Mutating a nanobody against a DUF5615 protein

The target was a DUF5615 domain-containing protein from Chloroflexota, or possibly one domain of it. The site lay mainly on a helix and its neighbouring loops, where acidic side chains bordered a hydrophobic patch. All structures and binding effects here were predicted by a model, and experiments might show otherwise.

Target sequence: MTGKPIKLLLDEHIWEGLTEALTQRGYDVVHIANTEQRGIDDELLLALATAEGRAVLTYNVRHFVPLVRLWYEAGREHAGVILSTQLPPGELLRQVEMLLTTLSADELKNTARWLQEFGADS

Starting nanobody: QLQLVESGGGLVQAGGSMRLSCAASGTLTPALMGWHRQAPGKQRELVAKIANGVTRYDDSVKGRFTISRDNTKNTVYLQMNSLKVEDTAVYYCAAIAIGRTIPEYWGQGTQVTVSS

In silico complex, binder last:
Amino acid sequence: MTGKPIKLLLDEHIWEGLTEALTQRGYDVVHIANTEQRGIDDELLLALATAEGRAVLTYNVRHFVPLVRLWYEAGREHAGVILSTQLPPGELLRQVEMLLTTLSADELKNTARWLQEFGADS
Amino acid sequence: QLQLVESGGGLVQAGGSMRLSCAASGTLTPALMGWHRQAPGKQRELVAKIANGVTRYDDSVKGRFTISRDNTKNTVYLQMNSLKVEDTAVYYCAAIAIGRTIPEYWGQGTQVTVSS
Repeated sequence: MTGKPIKLLLDEHIWEGLTEALTQRGYDVVHIANTEQRGIDDELLLALATAEGRAVLTYNVRHFVPLVRLWYEAGREHAGVILSTQLPPGELLRQVEMLLTTLSADELKNTARWLQEFGADS
Repeated sequence: QLQLVESGGGLVQAGGSMRLSCAASGTLTPALMGWHRQAPGKQRELVAKIANGVTRYDDSVKGRFTISRDNTKNTVYLQMNSLKVEDTAVYYCAAIAIGRTIPEYWGQGTQVTVSS
């Protein structure tokens, strides 16, 4: 799979160690808790991620699904949203890395995808 | 490289209005810009921020202050209405970037003094 690599912004509830693990593997990943913008609401998080060309990884499906729908209806673009249930750290890393190696940034742009699509037996 | 230059501060009577401007120049286009203020003897506090058209305000200024951004001029504004003596402070423009190594960029500040 070739194309522009996905860049990530991790929601505050995502395991912070994922940032270091993915960075060591050569990915461009930022965790919101490691910035001065920790604790921001979901709409601002999506806006910041979009301005930086980063897809959002979040467990907050309840808030992000309606938000993405509203942005779509308003014709607003974003760099993608990756939705997940909570996972143990090792499984989270495996599925995220599978997603990152499978999709390009363009394929994720303006979509919301379930991380479980990249699990072994979803 | 990013430079921020504030303008528009000064003396204003309580109840009045004032508009601050922050011109950004350089090769970097920040994703997030905002305004902070520091009153005498107090710590610097966030007033307002804007990213990708989404705005957020400190509770003390909601309904009175409006942040906006003109992308064609790379300039951020703070429209301040219904000013109170408590709004007296040095106002700083800030460019706030997200990322692994992003330092904050600050202007030198502009004084706003609200007299009763």

Residues were numbered sequentially along each chain, not by an antibody scheme. The binder engaged the target through its three binding loops, CDR1, CDR2 and CDR3. Each variant carried one binder mutation and was compared with the parent sequence, meaning the best design up to that point.

When arginine 56 was mutated to histidine, predicted binding went down. In CDR2, Arg56 had formed salt bridges with target Asp41 and Glu43, whereas the variant could not be placed reliably. Histidine is shorter and mostly neutral, so it probably could not serve this acidic pair.

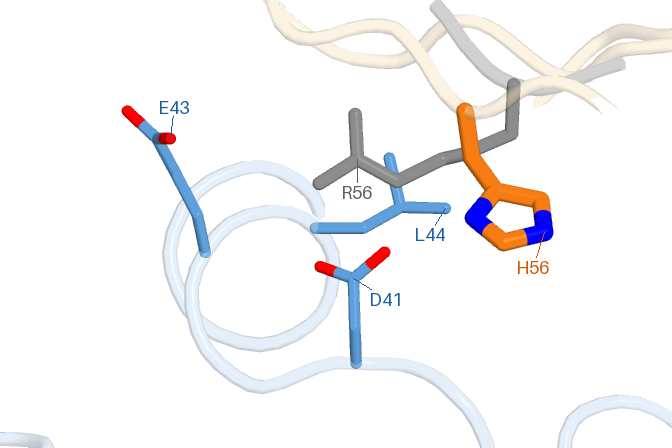
Arginine 56 (gray) to histidine (orange), with target Asp41, Glu43 and Leu44 in blue. Here and below, any dashes link polar atoms that lie close in one sampled model; the text follows the consensus of the predictions, so the two can differ.

With arginine 100 changed to glycine, predicted affinity improved over the parent sequence. This CDR3 position lost its hydrogen bond to target Thr23 and made no lasting contact in its place, but binder Ile98 gained contact with target Leu9. Glycine may have let the loop settle differently. The mutation was carried forward.

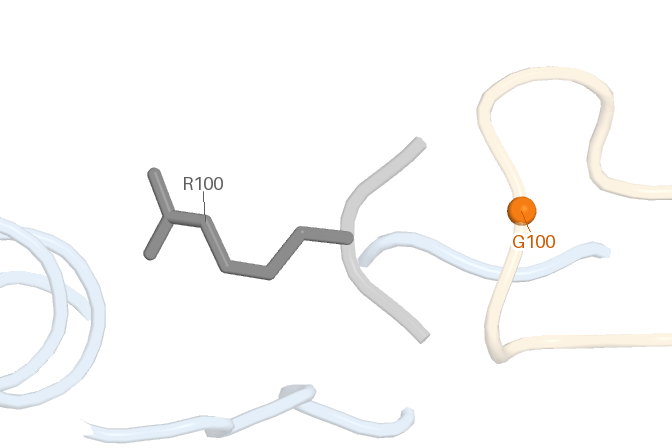
Arginine 100 to glycine, with the old binder laid onto the new pose and no target residue near enough to draw.

The variant with glutamate 104 changed to aspartate gave a predicted loss of affinity. In CDR3, Glu104 had rested against target Glu36 despite their like charges. The shorter aspartate kept the unfavourable charge pairing without the packing, and binder Ile96 lost its contact with target Gln37, which together may explain the decline.

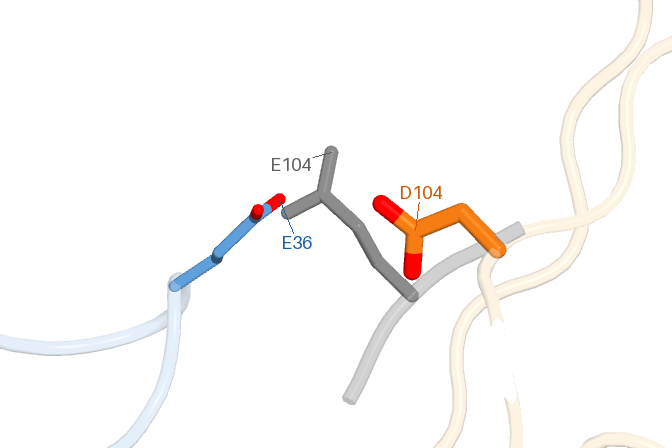
Glutamate 104 to aspartate, beside target Glu36.

Isoleucine 98 to tyrosine was, by prediction, a large regression from the parent sequence. Ile98 in CDR3 had lain against target Leu9 and Glu52, with a backbone hydrogen bond to the latter. The variant had no dependable binding position, suggesting that a broad, rigid ring fitted this space poorly.

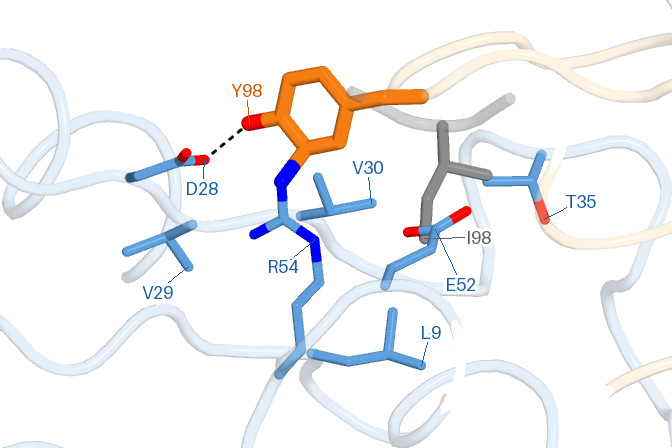
Isoleucine 98 to tyrosine, with target residues including Leu9, Val30, Glu52 and Arg54.

After mutation of valine 54 to methionine, the modelled interface was much less stable. Val54 in CDR2 had sat against Glu43, Leu44 and Ala47 on the target helix, and no convincing complex emerged with methionine. The longer chain probably had too little room so close to the helix.

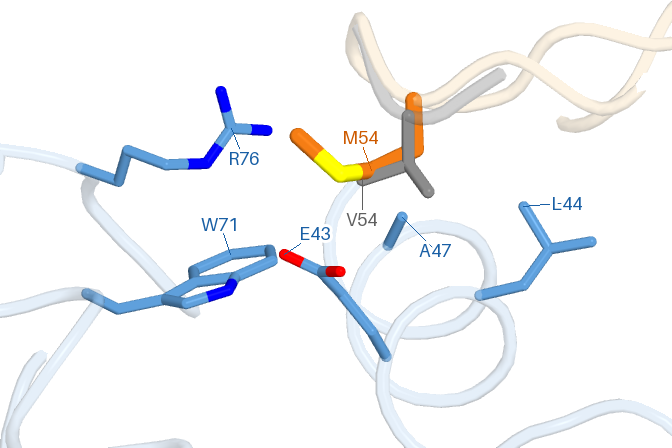
Valine 54 to methionine, with target Glu43, Leu44, Ala47, Trp71 and Arg76.

When leucine 32 was mutated to isoleucine, predicted binding fell sharply. Leu32 in CDR1 had touched target Gln37, while the variant's placement was uncertain. The two side chains are equal in size and similarly hydrophobic, but isoleucine branches nearer the backbone, so shape was the likely cause.

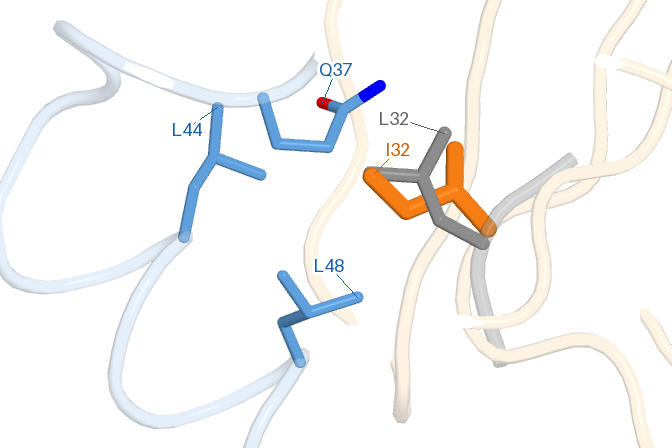
Leucine 32 to isoleucine, with target Gln37, Leu44 and Leu48.

With isoleucine 98 changed to methionine, computed affinity rose above that of the parent sequence. Met98 kept the contacts with target Leu9 and Glu52, including the backbone hydrogen bond, and also reached target Val30 and Leu48. A flexible, unbranched chain seemed able to follow this hydrophobic surface where tyrosine could not. Met98 joined Gly100 in the parent sequence.

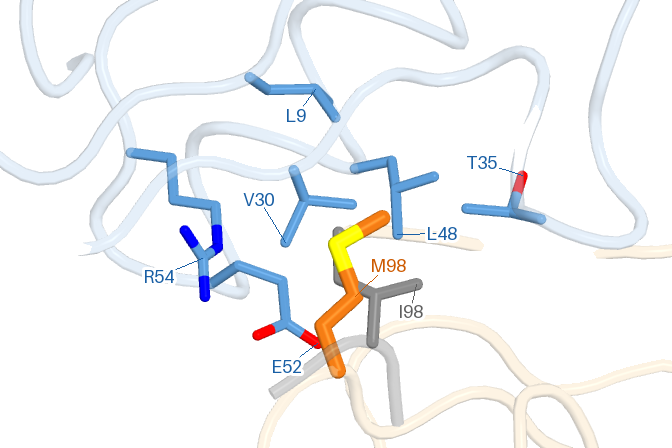
Isoleucine 98 to methionine, with target residues including Leu9, Val30, Leu48 and Glu52.

The glycine 99 to threonine variant showed a loss of predicted affinity. Gly99 in CDR3 had only grazed target Glu52, and threonine held no consistent contact. Binder Ile102 gained contact with target Thr35, while binder Ala31 parted from target Ala51. A branched residue may have shifted the loop, although the contacts left the cause unclear.

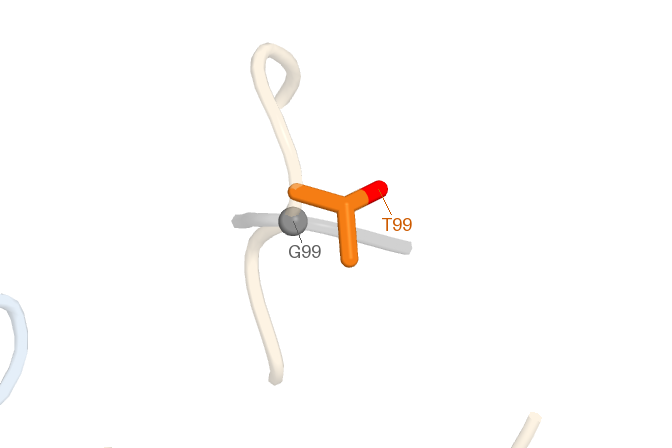
Glycine 99 to threonine, with no target residue near enough to draw.

Glutamate 104 to aspartate, now made alongside Met98, was a large predicted step back from the parent sequence. Glu104 had still leaned on target Glu36, and this time shortening it left no trustworthy arrangement of the complex. The cost of a mutation could thus depend on the sequence around it.

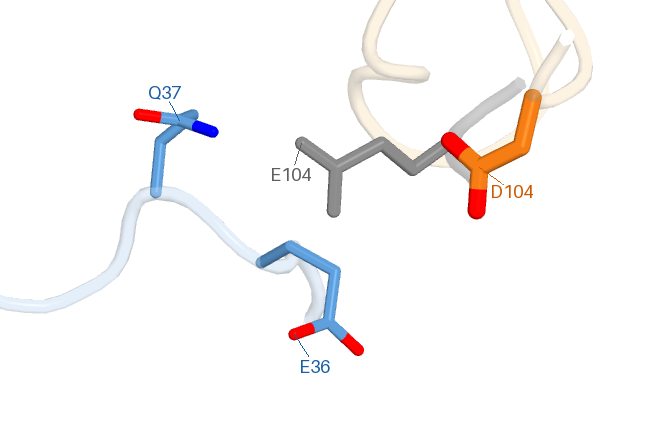
Glutamate 104 to aspartate, with target Glu36 and Gln37.

After valine 54 was changed to glycine, the interface was predicted to be far less stable. The mutation removed the side chain that had met target Glu43, Leu44 and Ala47, and the binder no longer docked convincingly. Together with the methionine result, this suggested a space suited to a compact side chain.

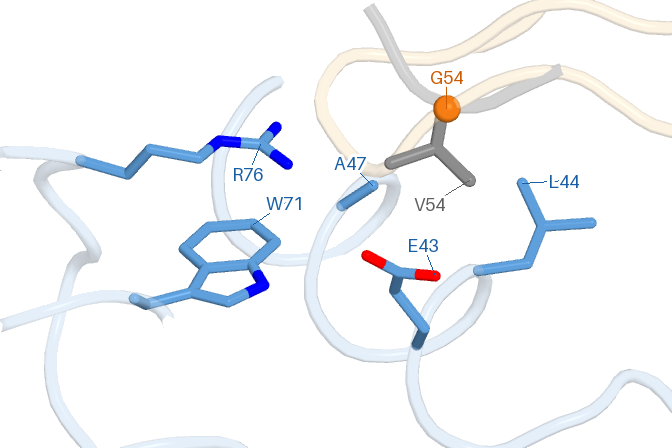
Valine 54 to glycine, laid onto the earlier design's pose, with target residues including Glu43, Leu44 and Ala47.

When asparagine 52 was mutated to alanine, computed binding dropped steeply. Binder Asn52 in CDR2 had contacted target Ala47 and Thr50 and made a backbone hydrogen bond to target Arg76. Alanine kept that bond and the Ala47 contact but lost Thr50, and binder Ala31 lost target Ala51. A methyl group was perhaps too small to seat the loop.

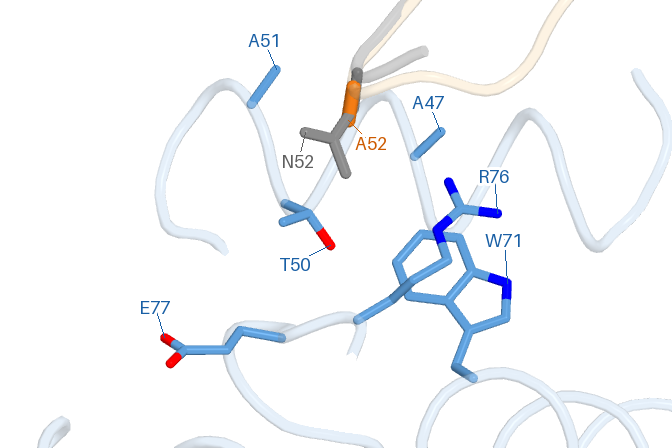
Asparagine 52 to alanine, with target residues including Ala47, Thr50 and Arg76.

With asparagine 52 changed to isoleucine, predicted affinity was greatly diminished relative to the parent sequence. The contacts with target Ala47, Thr50 and Arg76 gave way to an ill-defined complex. Isoleucine tolerates fewer backbone conformations than asparagine, and may have strained this part of CDR2.

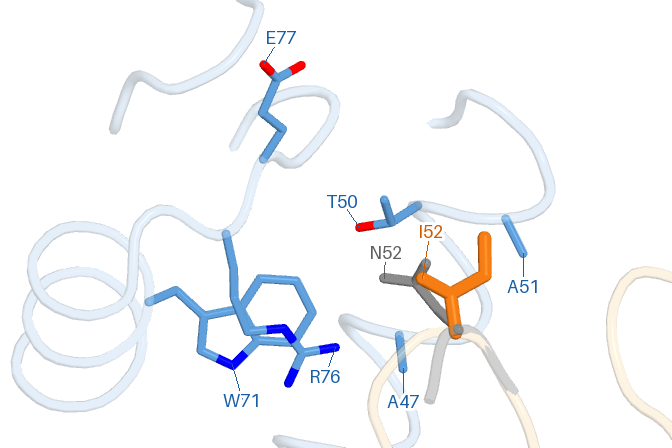
Asparagine 52 to isoleucine, laid onto the earlier design's pose, with target residues including Ala47, Thr50 and Arg76.

The glutamate 104 to histidine variant gave a large loss of modelled affinity. Histidine removed the like-charge pairing with target Glu36, stayed against that residue and formed a hydrogen bond to it. Elsewhere, binder Ala31 lost contact with target Ala51. The local changes looked favourable and did not explain the result.

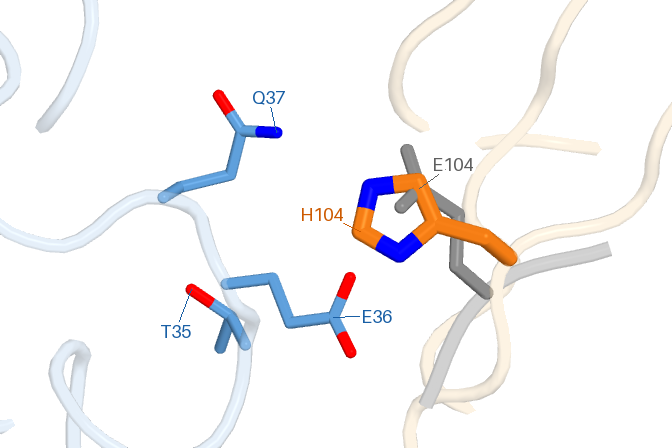
Glutamate 104 to histidine, with target Thr35, Glu36 and Gln37.

Asparagine 52 to tyrosine was a marked regression from the parent sequence in predicted binding. Tyrosine kept the asparagine's contacts, reached target Trp71 and hydrogen-bonded to the backbone of target Glu77. However, binder Met98 lost contact with target Leu9. Accommodating the ring in CDR2 may have displaced CDR3, so that local gains were paid for elsewhere.

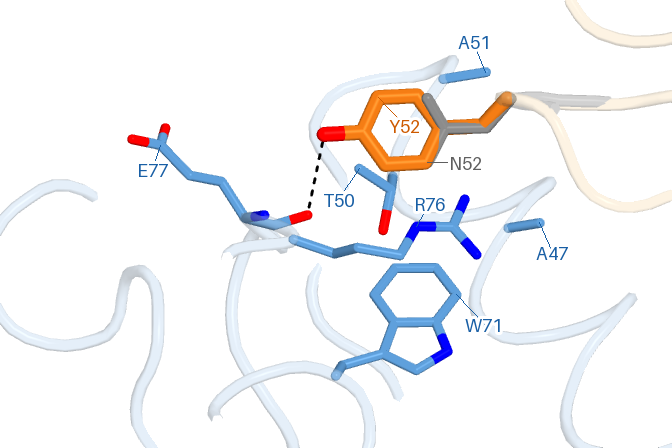
Asparagine 52 to tyrosine, with target residues including Thr50, Trp71, Arg76 and Glu77.

After the binder's alanine 51 was changed to lysine, the computed interface was much less stable. This CDR2 alanine had nestled against target Ala47 and Leu48, and the variant found no reliable fit. A long, charged side chain probably had neither room nor a suitable partner on that hydrophobic face.

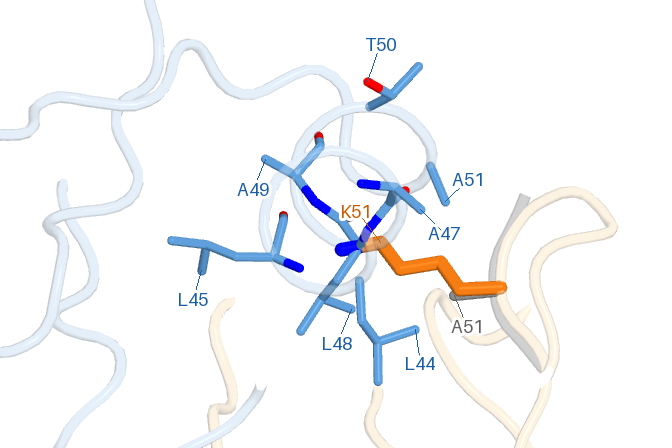
Binder alanine 51 to lysine, laid onto the earlier design's pose, with target residues including Leu44, Ala47 and Leu48.

When methionine 98 was mutated to arginine, predicted binding went far down. Met98 had spanned target Leu9, Val30, Leu48 and Glu52, whereas the variant's position was unresolved. Arginine is also long and flexible, but burying its charge among hydrophobic residues probably cost more than the nearby Glu52 could repay.

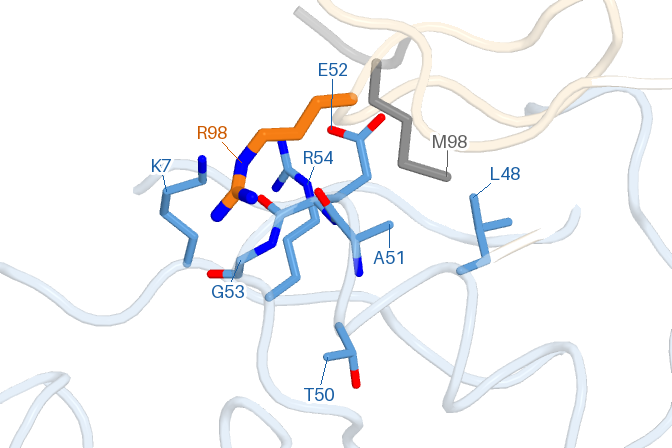
Methionine 98 to arginine, laid onto the earlier design's pose, with target residues including Leu48, Glu52 and Arg54.

With leucine 32 changed to glutamine, expected affinity fell far below that of the parent sequence. Leu32 had pressed against target Gln37 and Leu48, but glutamine only brushed these and target Leu44. Binder Ala31 also lost target Ala51. The polar amide was apparently a poor substitute for leucine's hydrophobic tip.

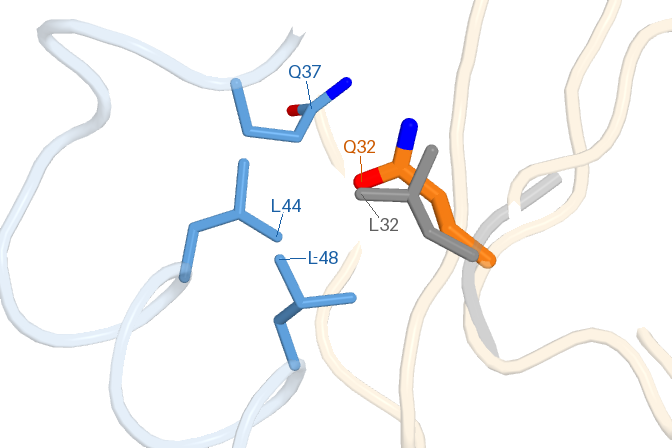
Leucine 32 to glutamine, with target Gln37, Leu44 and Leu48.

The leucine 32 to threonine variant brought a large predicted loss of affinity. Where leucine had met target Gln37 and Leu48, threonine yielded no credible binding geometry. It is shorter, polar and branched near the backbone, and the result agreed with a preference for both the shape and the hydrophobicity of leucine.

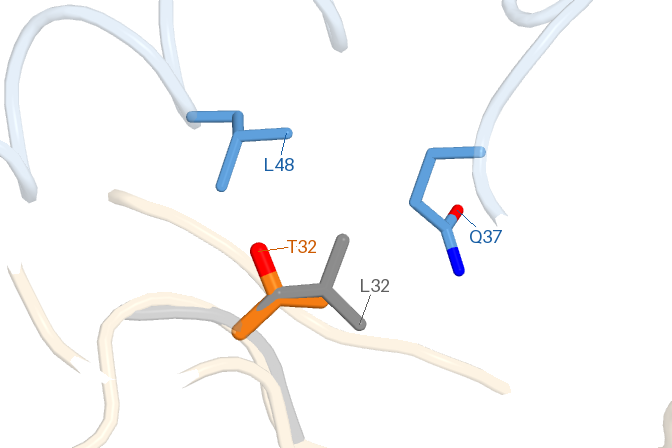
Leucine 32 to threonine, laid onto the earlier design's pose, with target Gln37 and Leu48.

The best design overall combined arginine 100 to glycine with isoleucine 98 to methionine. It was predicted to bind far better than the starting nanobody, although its interface was modelled with only moderate confidence.

Final nanobody: QLQLVESGGGLVQAGGSMRLSCAASGTLTPALMGWHRQAPGKQRELVAKIANGVTRYDDSVKGRFTISRDNTKNTVYLQMNSLKVEDTAVYYCAAIAMGGTIPEYWGQGTQVTVSS

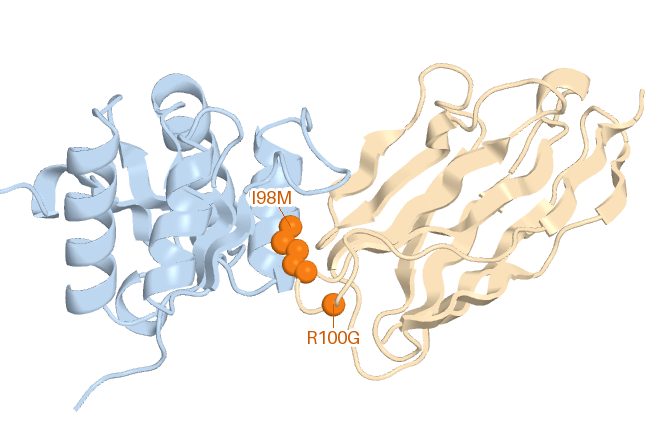
The final complex, with the target pale blue, the binder pale orange and the mutated positions 98 and 100 as orange spheres.

Against this target, the predictions favoured closely fitted hydrophobic side chains on the binder: flexible Met98 over target Leu9, Val30 and Leu48, Leu32 against target Gln37 and Leu48, and compact Ala51 and Val54 along the helix. Around these they favoured a long, positive Arg56 facing target Asp41 and Glu43, Asn52 beside target Thr50 and Arg76, and glycines at binder positions 99 and 100. Binder Glu104 was preferred to aspartate or histidine despite its acidic neighbour. Binder Ala31, Lys49 and Ile96 also made contacts but were never varied.

The predictions disfavoured bulk or charge at the tight positions along the helix, loss of the valine side chain there, an aromatic ring or a positive charge at binder position 98, and polarity or branching near the backbone at binder position 32. They also cautioned against judging a mutation by its own new contacts, since these sometimes came with losses in another loop.